Designing a minibinder against a Lichtheimia ricin B lectin domain

This site on the ricin B lectin domain-containing protein from Lichtheimia poses a mixed chemical problem. Tryptophan rings and small nonpolar groups lie among charged side chains and loops with accessible backbone, so a binder has to cover greasy surface without stranding polar groups. All structures and binding effects described here come from model predictions, not from experiments.

Target sequence: MKHQAFPTGWFYIQANTHPQHVLTVVDKSWQPGARIELRPAAGEKKHQQWTYNDGFLVNRLSGCVMSVKQAKTNQTLVQGRRLPKDQADTQRWQYGPDNKITLQVHPSCSLNTQQVPRLVVDDEDQEQGGGWSCIEEFVEQTERLSL

The starting minibinder, 94 residues long: QSEEELKKELKELYEFLEDKNEMLKQFLKDMRESGNDKADSPTDRWMIKNYREQIKELKKKIKERMKELGSLGGGEELYSYLERFQEKLEELEQ

Predicted complex (target, then binder):
């Protein structure tokens, strides 16, 4: 079984609790250290797209990877310089069947779906209906065909 | 347009270039260590291309700022600064 539902290619990471809101590098920054927060998905936005490679979530715009400063609870997301795998406990992620995104070294701590996401311990208020969906494209919905 | 502002921009651009070079080097090393050093997936090829395009763009911006700095008509001290900066760029490519 692959890494459980991270798609191949480029995708958005949408909060299940906030439709149309996706993990986004703030200010379209190329810079390591820039924050990653939930923002409304909009048209062509590379700073909101990611790919999964060898445990890293790589931002399409910057080439930086999704990170926390320390591999522990209450940490917020930043993009960072890709580190060697043996030093990358803060940057290697997994996506579980429960729609949770966790660090590989701390599977009991998952990313919550707040506007400023944080690593939180299990048994938080987001047990059911929470978590994340990986979406390759947002399909524009047309309520009906207009001819 | 000031000499000090251009030198500050050059240092910042150089640091970004260093970061992108290290990210590319690390990505290629990870591929080799995993036994996938041929870049078999479209996404792997895309990431290599993206890193290289960003490195190319940063080098272009650095060269533009160096040209602007040189056009200020500085003396021997400025020429030495620009020569040393160019040497740093060449070393980074190794």
């Amino acid at each position: 079984m692959k890494h459980q539902a991270f798609p191949t290619g480029w995708f958005y990471i949408q909060a299940n609790t906030h439709p149309q809101h996706v993990l986004t590098v703030v200010d379209k920054s190329w810079q390591p250290g820039a924050r990653i927060e939930l923002r409304p998905a909009a048209g062509e936005k590379k700073h909101q797209q990611w790919t999964y490679n060898d445990g890293f979530l790589v931002n399409r715009l910057s080439g930086c990877v999704m990170s926390v400063k320390q591999a522990k609870t209450n940490q917020t997301l930043v993009q960072g310089r890709r580190l060697p795998k043996d030093q990358a406990d803060t940057q290697r992620w997994q996506y579980g069947p429960d729609n949770k995104i966790t660090l590989q070294v701390h599977p009991s701590c998952s990313l919550n779906t707040q506007q400023v996401p944080r690593l939180v311990v299990d048994d938080e208020d987001q047990e059911q209906g929470g978590g994340w969906s990986c979406i390759e494209e947002f399909v524009e919905q047309t309520e009906r065909l207009s001819l | 347009q000031s000499e000090e502002e251009l030198k500050k921009e050059l240092k910042e651009l150089y640091e970004f270039l260093e970061d992108k070079n290290e990210m590319l080097k690390q990505f290629l090393k990870d591929m080799r260590e995993s036994g996938n050093d041929k870049a078999d997936s479209p996404t792997d090829r895309w990431m290599i291309k993206n890193y290289r395009e960003q490195i190319k763009e940063l080098k272009k911006k650095i060269k533009e700022r160096m040209k602007e700095l040189g056009s200020l008509g500085g003396g021997e001290e400025l020429y030495s600064y620009l020569e040393r900066f160019q040497e740093k760029l060449e070393e980074l490519e190794q």

The binder meets the target with its first two helices. Residues named below are the binder's unless marked as the target's. Each design adds mutations to the reference, which begins as the starting sequence and is replaced whenever a design outperforms it.

The first design changes Ser41 to Ala and Gln54 to Met, both in helix 2, and predicted binding is about the same. Position 41 makes no lasting contact in either form. Gln54 lies against target Trp30 and hydrogen bonds to the backbone of target Leu61, whereas Met rests on target Ser62 and Gly63. New packing may offset the lost bond. The reference stays.

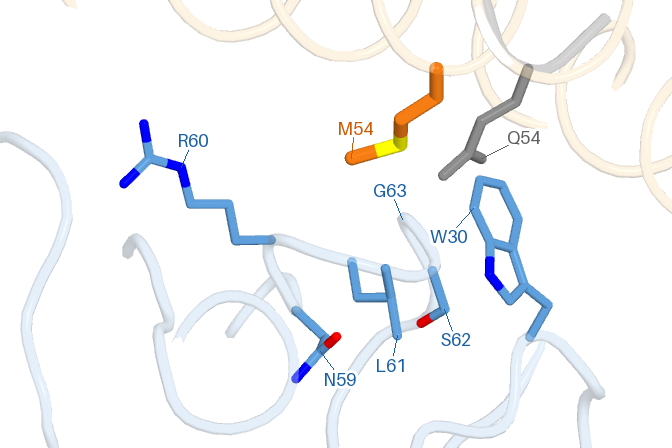
Gln54 to Met near target Trp30, Leu61, Ser62 and Gly63, with the old side chain gray, the new one orange and target residues blue. The close-ups each come from a single predicted structure, whose polar contacts are dashed; the text follows the consensus of the predictions, so the two can differ.

With Met23 to Arg in helix 1 and Leu58 to Met in helix 2, predicted binding is weaker. In the reference, Met23 sits against target Cys64 and Arg81, and Leu58 grazes target Trp30. The mutant cannot be placed reliably, so any explanation is tentative, but a positive charge beside target Arg81 could be unfavorable. Neither mutation is kept.

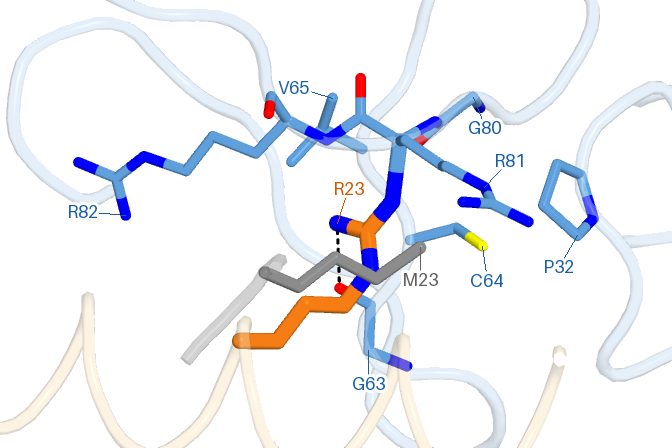
Met23 to Arg, with target Cys64, Arg81 and Arg82.

Changing Asn50 to Leu and Gln54 to Asn increases predicted affinity. Asn50 hardly reaches target Arg60, while Leu contacts target Trp10, Val58 and Arg60, plausibly burying more nonpolar surface. Asn54 preserves the contact with target Trp30 and the bond to the target's Leu61 backbone. The binder also shifts, and Gln26 loses contact with target Leu83 and Pro84. This design becomes the reference.

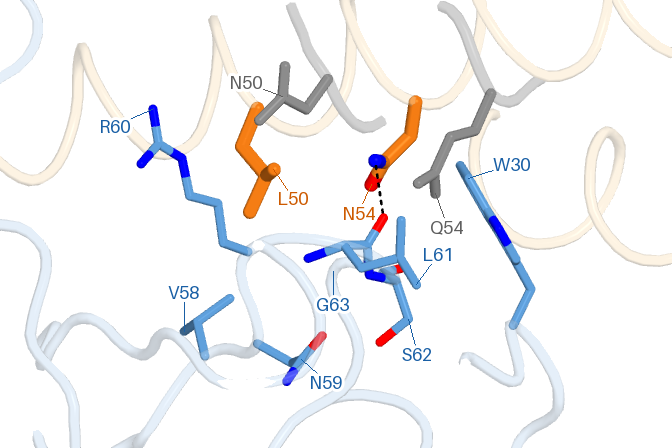
Asn50 to Leu and Gln54 to Asn, with target Trp30, Val58, Arg60 and Leu61.

Trp46 to Met with Met47 to Leu, both in helix 2, is predicted to be advantageous. Trp46 covers target Thr8 and Gly9, whereas the flexible Met reaches target Gly9, Trp10 and Thr51. Leu47 keeps its predecessor's partners, target Asn53 and Val58, and Tyr51 gains a hydrogen bond to the backbone of target Gly63. The pair may let the helix settle more snugly, and both are carried forward.

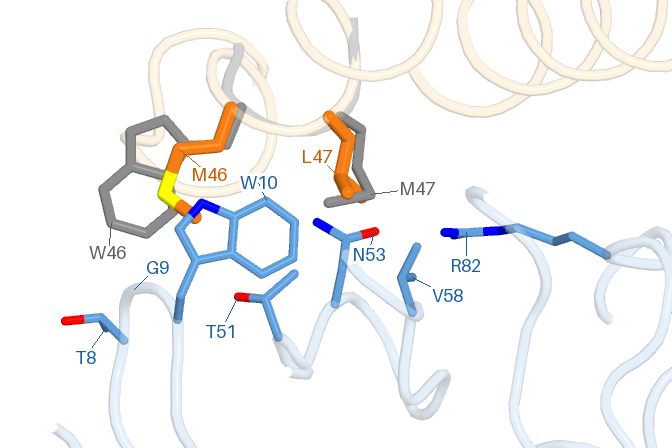
Trp46 to Met and Met47 to Leu, with target Gly9, Trp10, Thr51, Asn53 and Val58.

In helix 1, Phe16 to Met and Ser34 to Arg make predicted binding stronger. Met16 retains contact with target Gln31 but gives up target Trp30, and Arg34 brings a previously unengaged position just within reach of target Asn53 and Asp54. The benefit may be indirect: Asp19 now meets target Pro32, Lys20 bonds to the backbone of target Trp30, and Asp30 forms a salt bridge with target Arg82. Both mutations enter the reference.

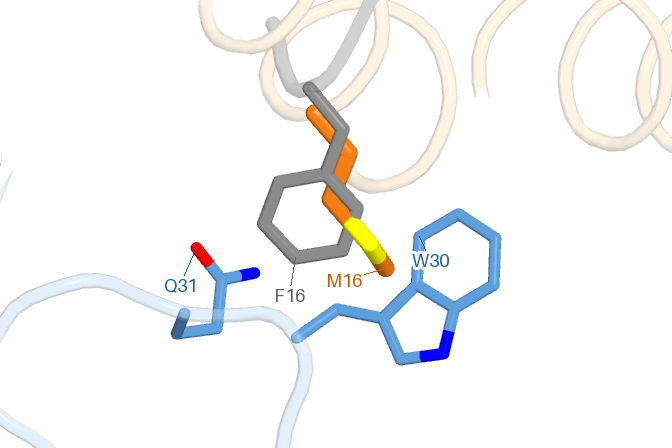
Phe16 to Met, with target Trp30 and Gln31.

Predicted affinity is much lower with Asp44 to Gln and Leu50 to Ala in helix 2. Asp44 hydrogen bonds to target Asn53, which Gln only brushes. Ala50 still touches target Trp10 but falls short of target Arg60, and the salt bridge from Asp30 to target Arg82 disappears. Either mutation could be responsible, and both are discarded.

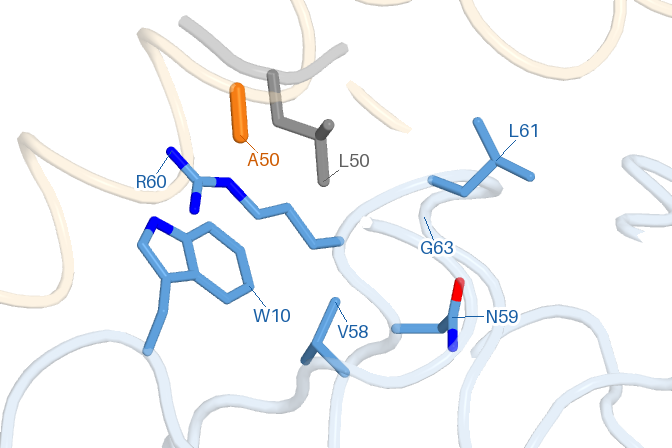
Leu50 to Ala, with target Trp10, Val58 and Arg60.

Thr43 to Glu in helix 2, together with Leu47 to Ala, is predicted to be very damaging. Glu43 stays against target Asn53 and adds a hydrogen bond involving backbone. Ala47, however, loses target Val58 and scarcely reaches target Asn53, probably leaving a gap where Leu fits. Asp30 again loses its salt bridge. The reference is unchanged.

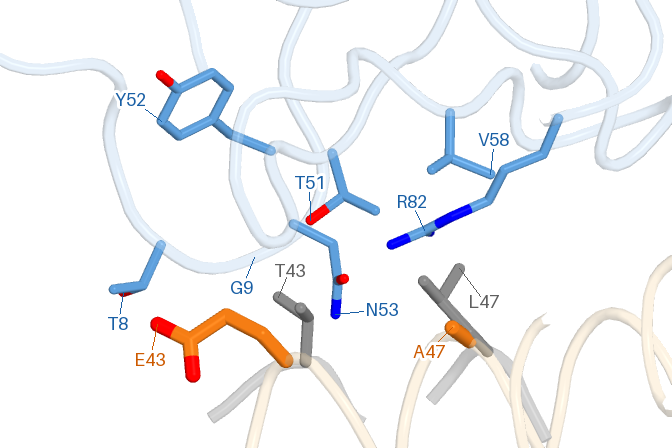
Thr43 to Glu and Leu47 to Ala, with target Thr51, Asn53 and Val58.

When the mutations are Met16 to His and Asp44 to His, predicted affinity decreases sharply. His16 adds a hydrogen bond to target Gln31 and His44 keeps one to target Asn53, so the direct contacts do not explain the result. Elsewhere, Lys20 slips off target Trp30, Asp30 loses its salt bridge, and Arg34 approaches the like-charged target Lys85. The design is set aside.

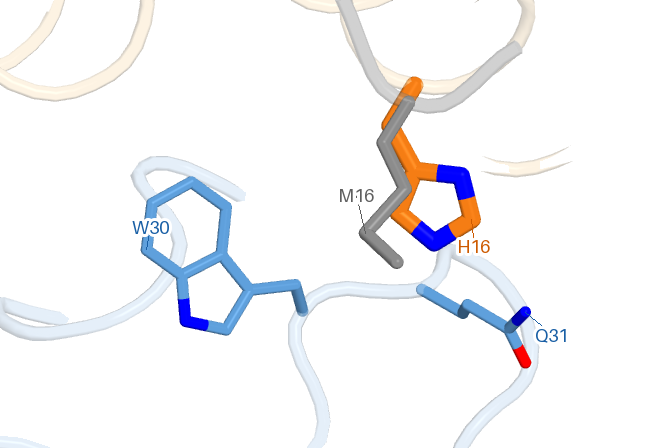
Met16 to His, with target Trp30 and Gln31.

Met16 to Thr combined with Leu47 to Lys makes predicted binding far weaker. No trustworthy bound arrangement emerges, so the new contacts are unknown. Thr may be too short to replace Met at target Gln31, and Lys would bring a charge to the spot where Leu meets target Val58 and Asn53. Neither is retained.

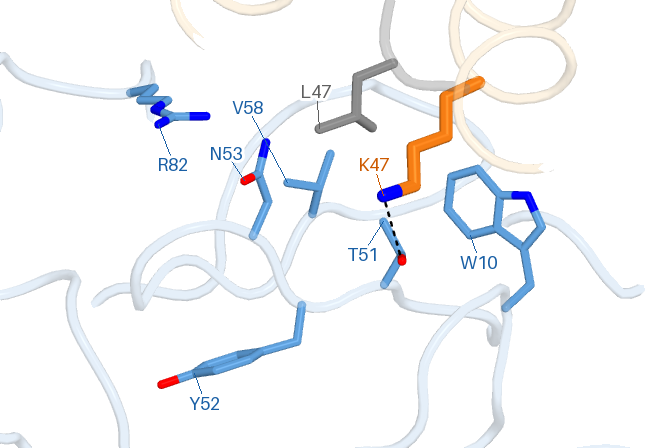
Leu47 to Lys, with target Thr51, Asn53 and Val58.

For Asp19 to Ser in helix 1 and Glu90 to Ala in helix 3, predicted affinity is lower. Asp19 lies against target Pro32 and forms a salt bridge with target Arg81, while the small, neutral Ser is only marginally in contact with either. Since position 90 engages the target in neither form, the lost charge pair is the likelier cause. The reference stands.

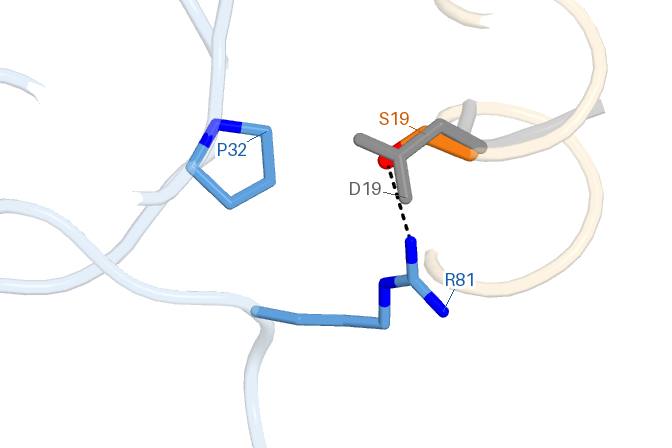
Asp19 to Ser, with target Pro32 and Arg81.

Asp19 to Glu and Arg34 to Lys are predicted to be tolerated, with little change. Glu19 maintains the salt bridge to target Arg81 and the contact with target Pro32, while Lys34, like Arg, only skims target Asp54. Alongside the Ser result, this suggests that charge matters more than exact length at position 19. The reference is not replaced.

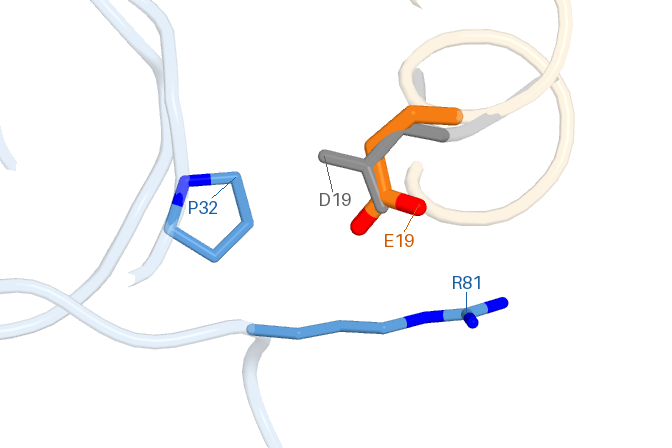
Asp19 to Glu, with target Pro32 and Arg81.

Predicted binding weakens with Met23 to Gln and Asp44 to Asn. Gln23 keeps Met's contact with target Arg81 but loses target Cys64, and neighboring Asp19 and Lys20 let go of target Pro32 and Trp30, respectively. Asn44 still bonds to target Asn53. A need for nonpolar character at position 23 would fit both Gln and Arg, although removing Asp44's charge may also contribute. Both mutations are dropped.

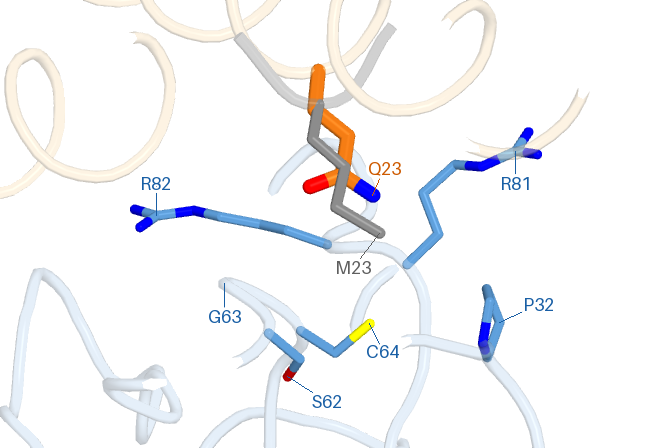
Met23 to Gln, with target Cys64 and Arg81.

Lys20 to Gln in helix 1 and Asp40 to Asn in the following loop raise predicted affinity. Gln20 keeps the contact with target Trp30 and the bond to the target's Ser62 backbone, but drops the bond to the target's Trp30 backbone. Position 40 has no persistent partner before or after. The gain may come from helix 1 seating better, as Met23 reaches target Gly63 and Gln26 meets target Arg82 and Leu83, although Leu50 loosens from target Arg60. This is the new reference.

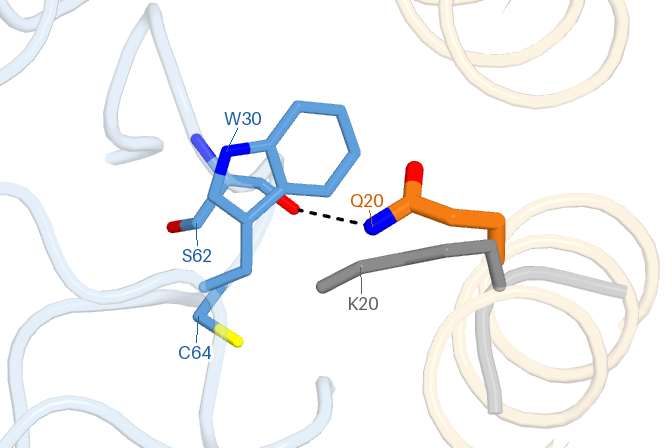
Lys20 to Gln, with target Trp30 and Ser62.

Asp44 to Leu with Asn54 to Trp gives much weaker predicted binding. Trp54 spreads beyond Asn's footprint onto target Trp10, Val58, Arg60, Ser62 and Gly63, and bonds to the backbone of target Arg60 as well as Leu61. Yet the binder shifts, and Leu44 loses target Asn53 entirely. The bulky ring may displace the helices, or the missing Asp may dominate; extra contacts alone do not ensure a gain. Neither mutation is adopted.

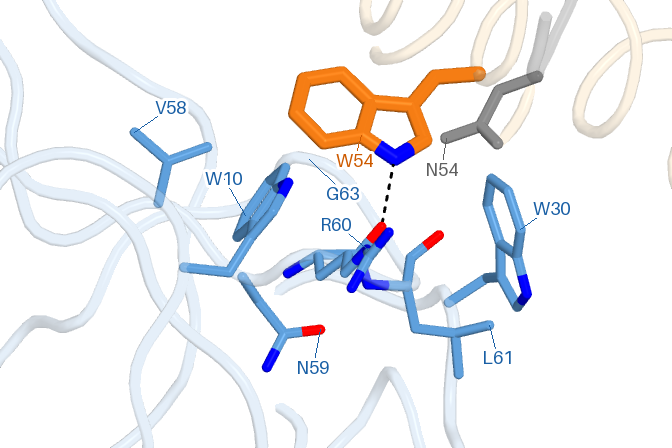
Asn54 to Trp, with target Trp10, Trp30, Arg60 and Leu61.

Leu50 to Ala and Tyr51 to Asp, neighbors in helix 2, lower predicted affinity greatly. Ala50 exchanges Leu's broad, light contact for contact with target Trp10 alone. Tyr51 rests on target Gly63 and bonds to its backbone, but Asp does neither, probably because it is too short. Gln26 also leaves target Arg82 and Leu83. The reference remains.

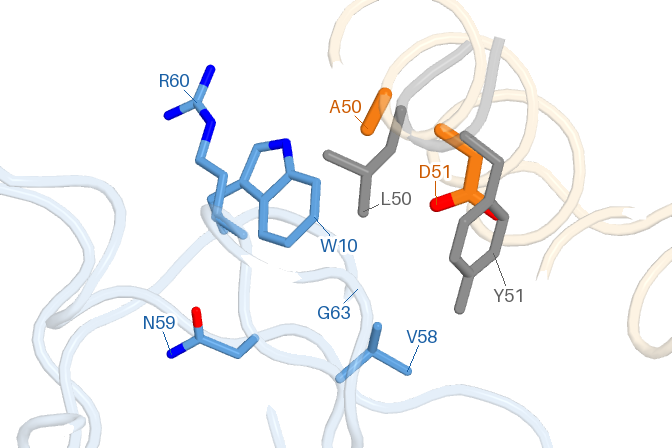
Leu50 to Ala and Tyr51 to Asp, with target Trp10, Val58 and Gly63.

With Phe27 to Leu in helix 1 and Pro42 to His in helix 2, predicted binding is stronger. Leu27 touches target Arg82 more lightly than Phe does and brushes target Asn53, while His42 reaches target Thr8, where Pro has no partner. Asn40 now bonds to the backbone of target Asp54, and Arg34 forms a salt bridge with that residue. The bridge also appears in several unsuccessful designs, so it is unlikely to explain the gain alone. Both mutations join the reference.

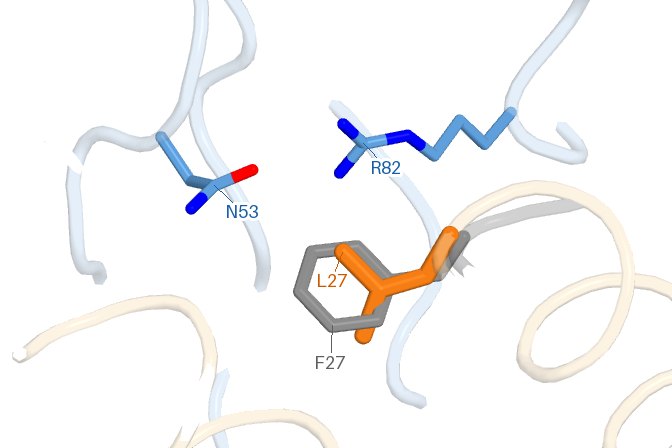
Phe27 to Leu, with target Asn53 and Arg82.

Arg52 to Asn and Glu57 to Ala, in helix 2, leave predicted affinity essentially unchanged. Position 52 has no stable contact in either form, and Ala57 loses only a glancing touch with target Trp30. Both positions appear peripheral, and the reference is kept.

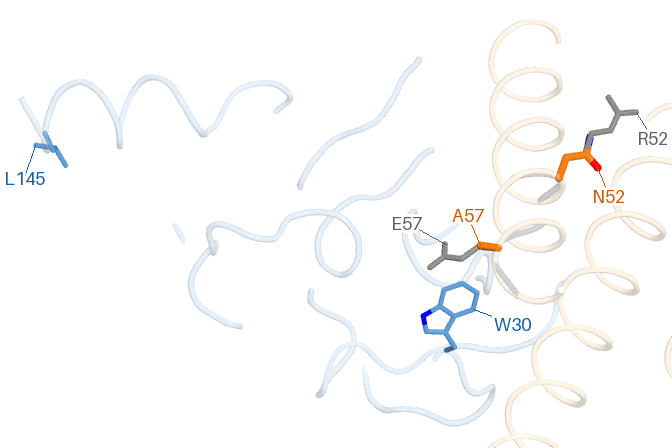
Arg52 to Asn and Glu57 to Ala, with target Trp30 and Leu145.

The best design overall is therefore the one that introduces Leu27 and His42, and it also carries Met16, Gln20, Arg34, Asn40, Met46, Leu47, Leu50 and Asn54. Its predicted binding is far stronger than that of the starting design, and its interface is modelled with confidence.

Its sequence: QSEEELKKELKELYEMLEDQNEMLKQLLKDMRERGNDKANSHTDRMLIKLYRENIKELKKKIKERMKELGSLGGGEELYSYLERFQEKLEELEQ

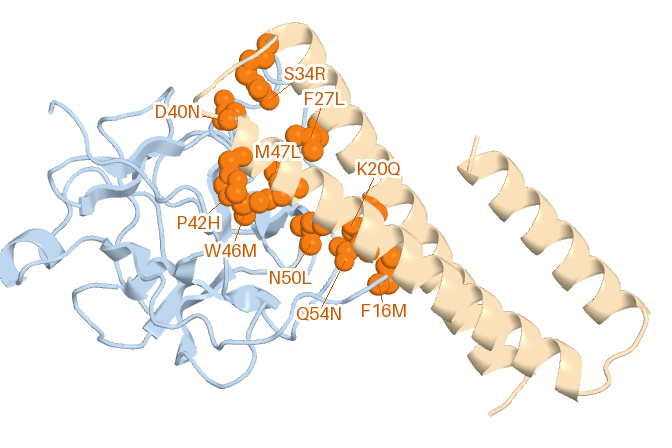
The whole final complex, with the target pale blue, the binder pale orange and side chains that differ from the start as orange spheres.

Because mutations come in pairs, preferences at single positions remain inferences. The predictions favor medium-sized nonpolar side chains at the center of the interface: Met46, Leu47 and Leu50 across target Trp10, Thr51, Val58 and Arg60, and Met23 against target Cys64 and Arg81. Met16 suits the edge by target Trp30, and His42 extends the interface to target Thr8.

Around that center, they favor polar groups that reach the target's backbone: Gln20 to target Ser62, Tyr51 to target Gly63, Asn54 to target Leu61 and Asn40 to target Asp54. Thr43 and Asp44 hydrogen bond to target Asn53, and every design replacing Asp44 has lower predicted affinity, even when its bond survives. Asp or Glu at 19 pairs with target Arg81, Asp30 with target Arg82, and Arg34 with target Asp54.

The predictions argue against Ala at 47 or 50, charged or polar replacements at 23 and 47, His or Thr at 16, Ser at 19, Asp at 51 and Trp at 54. They favor preserving the fit of both helices over adding contacts at any one position.